# Mutations in a nanobody designed against a phage portal protein

The target was the phage portal protein from Paenibacillaceae.

Target sequence: MSMKMFFADNAVQAEPQDVVVSDRFLDASGRPAAWKLRAISEELNEEIRGASTKRTKGKGSSGVPELDYNAYLGRMVAACVVYPDLNDAELQQSYGVRGASAVVRKMLLAGEFANLAAKVQEINGFDRDVSEISDEVKN

Starting nanobody (both chains numbered sequentially): QLQLVESGGGLVQAGGSLRLSCTASGSVLNMGWFRQGPGKEREFVAVIKFIGGIPYYVDSVKGRFTISRDNAKNTLYLQMNSLKSEDTAVYYCAATTSLSISKLGYWGKGTRVTVSS

Computed backbone of the complex, before any changes:
């Protein structure tokens, strides 16, 4: 029995997608520079969720995990950005912040950030189960 | 144990407005509203996805209902305008603790909305 199609060397890798996130960052020809976005693995998603989960004071003896929604959202969005490199120290310094999530929030207008988050949801396939929710309820 | 508690139901005249709330006792990701009218199966009304914040609605409520979420209060809202008698139902809050909505594992007890003519 062969299952070599499931091995890492044989898995088709999704290419990053070019997306215009903002018209305020122009390339050499004066056109809005494209950002490169990617889907992330479930392993990276779990890591980001864990980093965004904290124990709330006064929430029972063992500490109940509480997800920091803003930290999780920002880190998920930033992890999906391949270009520009949000981890670049000079880029972060130019906005006076540290961290990829902080710099992307500083770079973008509120509506631009909302649109970027929507594209991240689409690229990762989180939006395609809406028809399934309707079918599940009907059952 | 995660609980979802709906409020804001009541009696309202056709053409009126009502705002439903649903507060979660713990962390949830996707949240939505479902309803069950008298003698009918439960049906999807609206959902708001966590990552993009994009709302999705059943066609019969588009333009009349608005779903929104306040993460600081851990509360989901449904603003219902231009209410019709066919909107009469028990409205249920539902949520996931994962990014997928393929399995809604958490449900509230519901809040009754009655629209009189």
């Amino acid at each position: 029995m062969s299952m070599k199609m499931f091995f890492a060397d044989n898995a088709v890798q999704a290419e990053p997608q070019d997306v215009v996130v903002s018209d305020r960052f122009l390339d050499a020809s004066g056109r809005p520079a494209a950002w490169k976005l990617r889907a992330i693995s479930e392993e990276l998603n779990e890591e980001i969720r864990g980093a965004s989960t904290k124990r709330t004071k006064g929430k029972g003896s063992s500490g109940v995990p509480e997800l920091d929604y803003n930290a999780y959202l920002g880190r998920m969005v930033a992890a999906c950005v391949v270009y520009p490199d949000l981890n670049d120290a000079e880029l972060q310094q130019s906005y006076g912040v540290r961290g990829a999530s902080a710099v992307v929030r500083k770079m973008l207008l509120a509506g631009e950030f909302a649109n970027l988050a929507a594209k991240v949801q689409e690229i990762n396939g989180f939006d395609r189960d809406v028809s399934e929710i309707s079918d599940e309820v009907k059952n | 144990q995660l609980q979802l508690v709906e409020s804001g139901g009541g009696l309202v005249q056709a053409g009126g407005s009502l705002r439903l709330s649903c507060t979660a006792s713990g962390s949830v990701l996707n949240m939505g509203w479902f309803r069950q009218g008298p003698g009918k199966e439960r049906e999807f009304v609206a959902v708001i996805k966590f990552i993009g914040g994009i709302p999705y609605y059943v066609d019969s409520v588009k333009g009349r209902f608005t779903i929104s979420r306040d993460n600081a209060k851990n509360t989901l809202y449904l603003q219902m305008n231009s209410l019709k008698s066919e909107d009469t139902a028990v409205y249920y809050c539902a949520a996931t603790t994962s990014l997928s909505i393929s399995k809604l594992g958490y449900w509230g007890k519901g809040t009754r909305v009655t629209v009189s003519s």

All structures and effects on binding reported here were computed, and none was measured experimentally.

## 1. F50→M

Binder F50, which lay against the helical target residues Y69 and Y72, was replaced with methionine. The predictions pointed to a large loss of affinity relative to the starting design, the initial reference. No reliable pose emerged, but a flexible chain may have been a poor substitute for a flat ring beside two tyrosines.

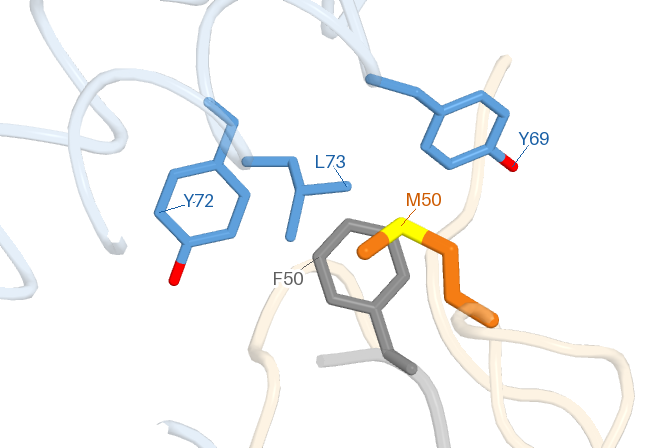
F50→M near target Y69, Y72 and L73, with the old side chain gray, the new one orange and target residues blue. Here and below, any dashes link polar atoms that lie close in one sampled model; a bond that most other predictions lack is treated as absent in the text.

## 2. Y56→Q

Binder Y56, in contact with target V130, became glutamine. Predicted binding showed essentially no change, and the reference was kept. Glutamine still reached V130, suggesting that this contact needed no ring. Elsewhere, binder F50 and W107 picked up target L73 and V137, respectively, while binder I54 lost target A118.

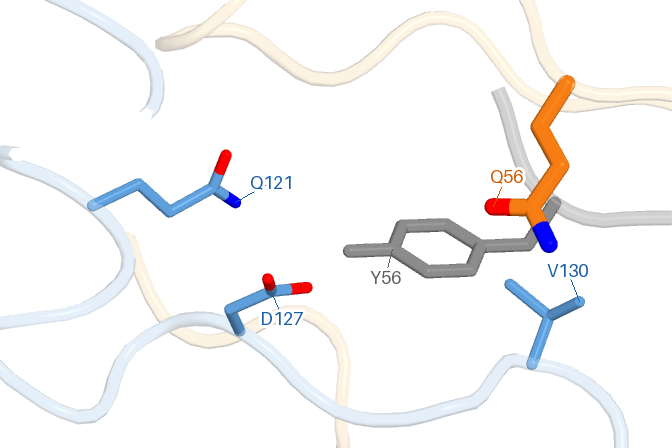
Y56→Q with target Q121, D127 and V130.

## 3. G52→I

Isoleucine replaced binder G52, which only grazed target A117, A118 and Q121. Predicted affinity decreased relative to the reference. The variant could not be placed with confidence, possibly because there was little room for a side chain against this target helix.

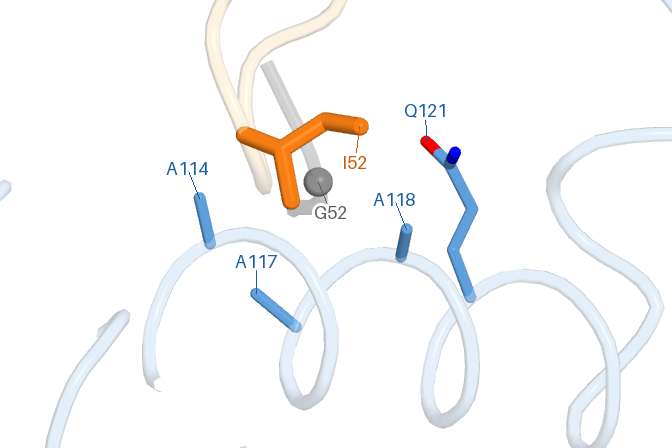
G52→I beside target A114, A117, A118 and Q121.

## 4. L99→G

Binder L99, which rested on target Y72 and F126, was changed to glycine. The variant fell far short of the reference in predicted binding. Its pose was uncertain, but removing the side chain probably removed a hydrophobic bridge between the two rings.

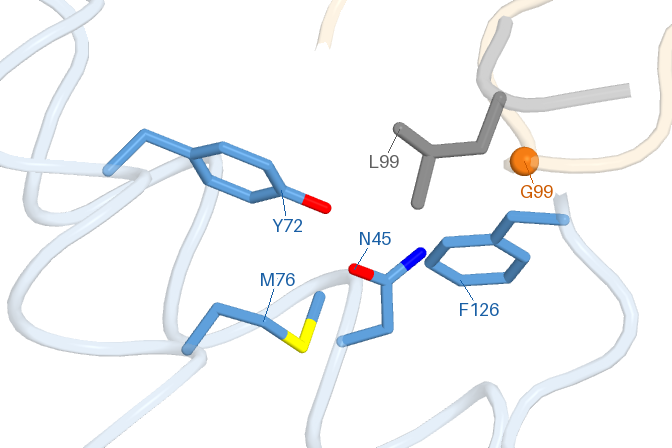
L99→G with target N45, Y72, M76 and F126.

## 5. G52→Q

Binder G52, at the fringe of target A117, A118 and Q121, was mutated to glutamine. The binder's modelled hold on the target was weaker. No dependable pose was obtained. Because a polar chain fared like isoleucine, size or lost backbone freedom seemed a likelier cause than polarity.

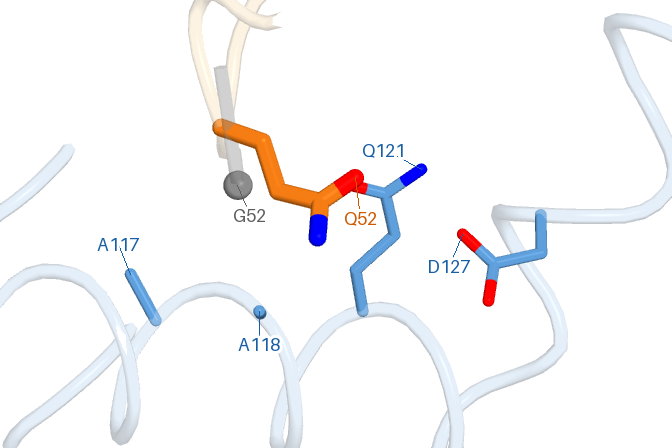
G52→Q near target A117, A118, Q121 and D127.

## 6. F50→I

Isoleucine took the place of binder F50 against target Y69 and Y72. Following this mutation, the binder was predicted to bind much more weakly. The bound arrangement was unresolved, but hydrophobicity alone appeared insufficient here, as it had with methionine.

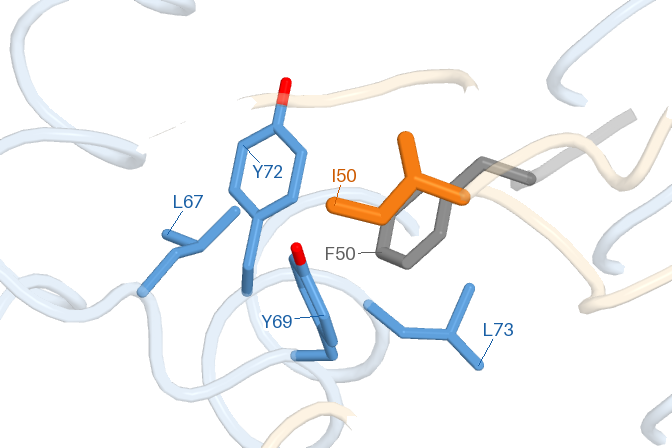
F50→I with target L67, Y69, Y72 and L73.

## 7. K49→N

Binder K49, which contacted target Q121 and F126 and hydrogen-bonded to the F126 backbone, became asparagine. The calculation indicated a loss of affinity. With no trustworthy pose the cause remained open, although a short polar amide may have been buried without a partner.

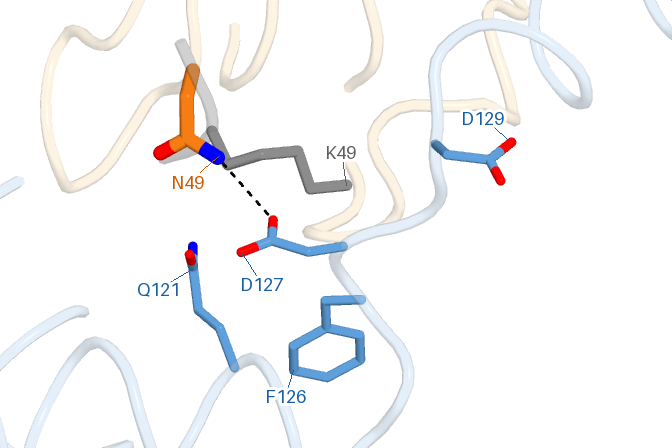
K49→N near target Q121, F126, D127 and D129.

## 8. I51→L

Binder I51, which touched target L73, A117, Q121 and F126, was exchanged for leucine. Predicted binding increased, and the variant became the reference. L51 retained only Q121 and F126, while binder F50 gained target L73 and binder W107 gained target V137. Moving the side-chain branch may have eased local packing. However, both added contacts had also appeared with Y56→Q without benefit, so they did not explain the gain alone.

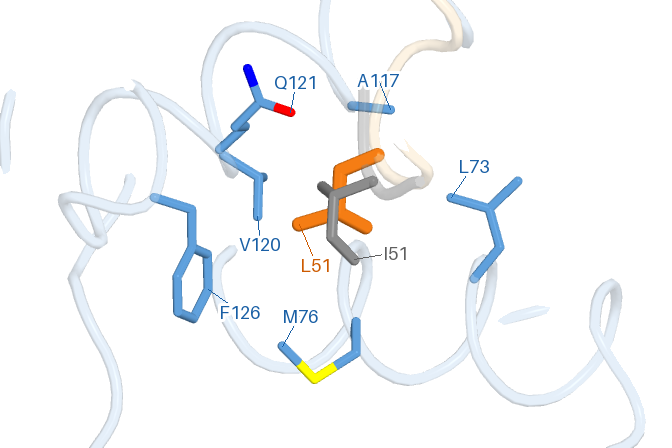
I51→L among target L73, M76, A117, V120, Q121 and F126.

## 9. F50→P

Proline replaced binder F50, now in contact with target Y69, Y72 and L73. Computed affinity dropped far below that of the reference. No convincing pose was found; proline removed the aromatic surface and may also have distorted the backbone.

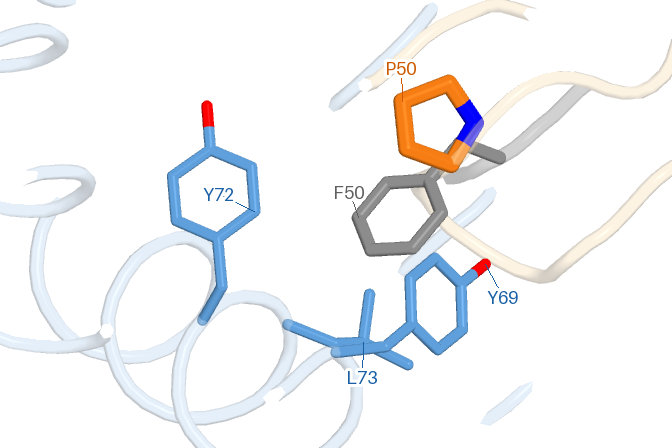
F50→P with target Y69, Y72 and L73.

## 10. K49→A

Binder K49, which in this reference touched target Q121 and formed a salt bridge with D127, was shortened to alanine. The variant outperformed the reference in predicted binding and replaced it, carrying I51→L forward as well.

A49 scarcely reached Q121, but new hydrogen bonds joined binder Y56 to target Q121 and the backbones of binder I101 and target F126. Binder F44 lost target V130, and I101 lost target R128. Since asparagine had been unfavorable, albeit before I51→L, losing lysine was probably not enough. A very small nonpolar residue may have let its neighbors settle against the target.

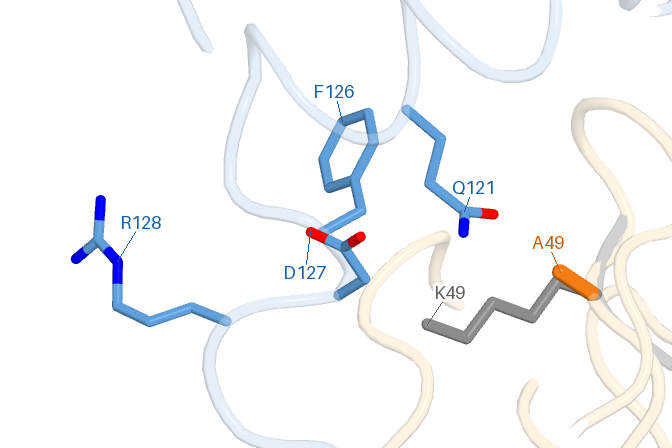
K49→A near target Q121, F126, D127 and R128.

## 11. G52→M

Binder G52, lightly touching target A114, A117 and A118, became methionine. The predicted hold on the target was much weaker. M52 made only marginal contact with A117 and A118, and binder F50 lost target L73. As with isoleucine and glutamine, added bulk seemed to hinder a close approach.

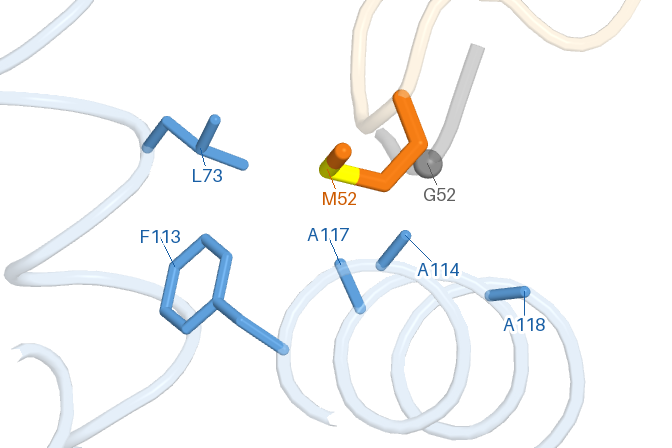
G52→M beside target L73, F113, A114, A117 and A118.

## 12. F50→Y

Tyrosine added a hydroxyl to binder F50, which sat against target Y69, Y72 and L73. After this change, the binder was expected to bind far more weakly. Y50 kept all three contacts and hydrogen-bonded to the Y69 and L73 backbones, while binder I101 lost target I133. The new bonds may not have repaid the cost of burying and accommodating a polar group.

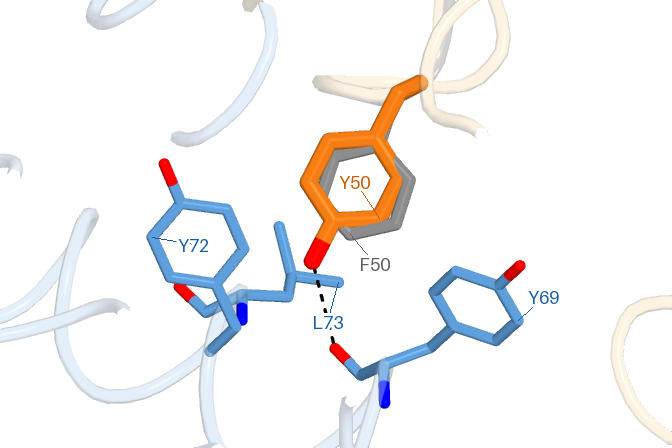
F50→Y with target Y69, Y72 and L73.

## 13. L99→P

Binder L99, spanning target Y72 and F126, was mutated to proline. The modelling suggested a large loss of affinity. P99 kept only F126. Target Y69 traded hydrogen bonds with binder V28 and N74 for ones with F50 and N71, and binder L29 gained target L67. Together with the glycine variant, this suggested that position 99 needed to reach both rings.

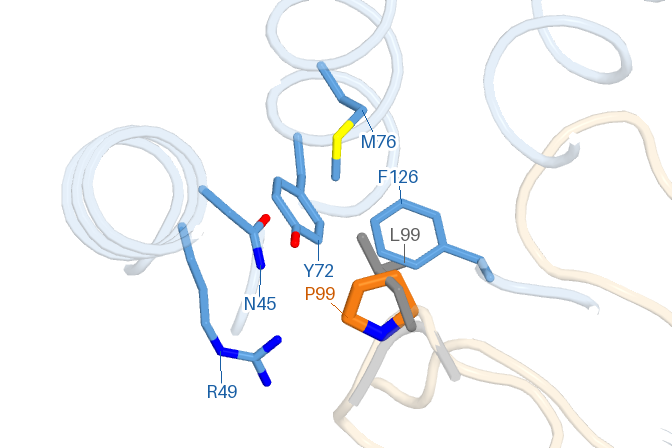
L99→P near target N45, R49, Y72, M76 and F126.

## 14. I54→N

Asparagine replaced binder I54, which leaned on target A118. The predicted change in binding was negligible, and the reference stood. N54 made no persistent target contact, implying that the A118 contact had contributed little.

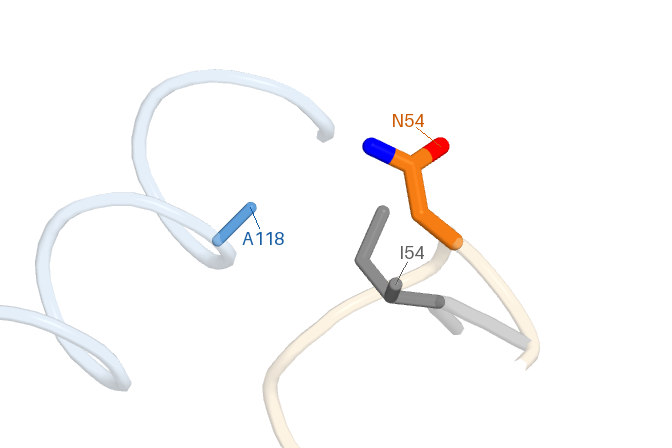
I54→N beside target A118.

## 15. S100→F

Binder S100, which only brushed target F126, was enlarged to phenylalanine. Computed affinity roughly matched the reference, and the mutation was not retained. The new ring lay against F126, but that contact apparently brought no net benefit.

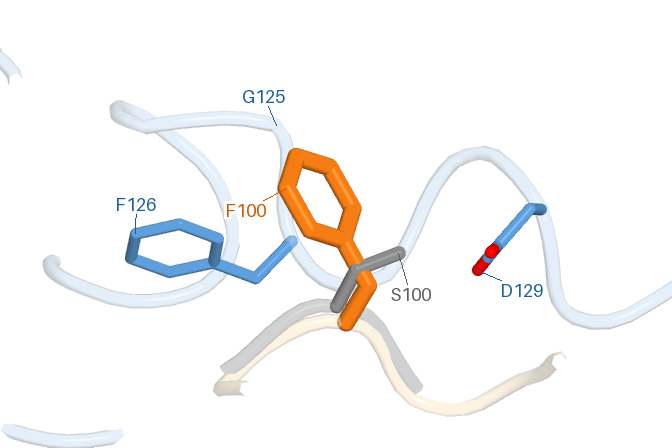
S100→F with target G125, F126 and D129.

## 16. Y56→W

Binder Y56, which hydrogen-bonded to target Q121 and touched V130, became tryptophan. In predicted binding the variant was about level with the reference, which was kept. W56 contacted D127 and V130 but lacked the hydrogen bond, so broader packing may have offset its loss.

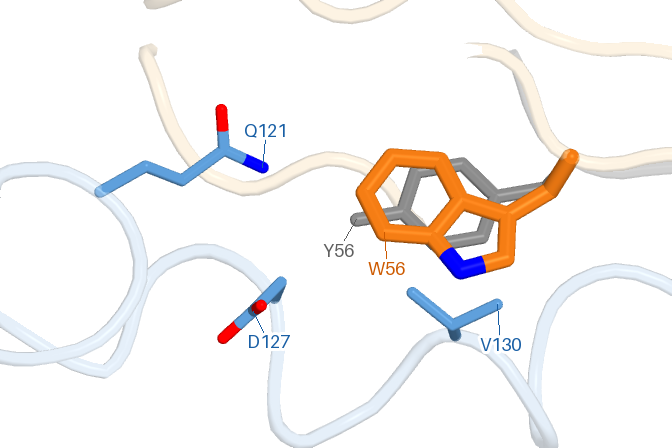
Y56→W near target Q121, D127 and V130.

## 17. S27→I

Binder S27, hydrogen-bonded to the backbone of target L67, was changed to isoleucine. The modelled hold on the target weakened. I27 lay along target P65, E66 and L67, but nonpolar contact probably could not replace a hydrogen bond to this strand.

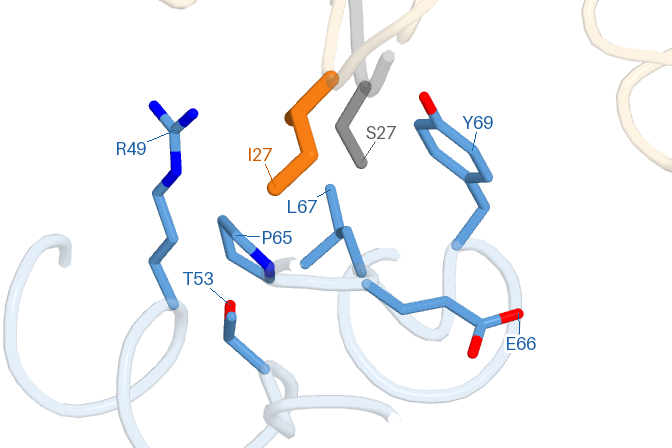
S27→I with target P65, E66, L67 and nearby residues.

## Final design and target preferences

The best design carried I51→L and K49→A. It was predicted to bind far better than the starting nanobody, with moderate confidence in the modelled interface.

Final sequence: QLQLVESGGGLVQAGGSLRLSCTASGSVLNMGWFRQGPGKEREFVAVIAFLGGIPYYVDSVKGRFTISRDNAKNTLYLQMNSLKSEDTAVYYCAATTSLSISKLGYWGKGTRVTVSS

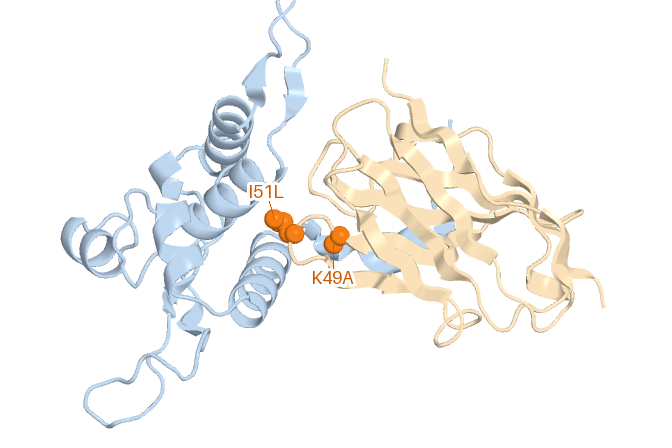
The final complex, with the target pale blue, the binder pale orange and the mutated side chains A49 and L51 as orange spheres.

The predictions favored a binder anchored by phenylalanine at position 50, against target Y69, Y72 and L73, and leucine at 99, bridging target Y72 and F126. They also favored leucine at 51 against target Q121 and F126, alanine at 49, glycine at 52 facing the target helix, and serine at 27 to bond with the target L67 backbone. Binder I101 contacted target F126, D127, V130 and I133 but was never varied, while positions 54, 56 and 100 tolerated the mutations tried without gain.

The changes to avoid, by these predictions, were removing or hydroxylating the ring at 50, shortening 99, adding bulk at 52, and placing asparagine at 49 or isoleucine at 27. Close fit appeared to matter more than added contacts.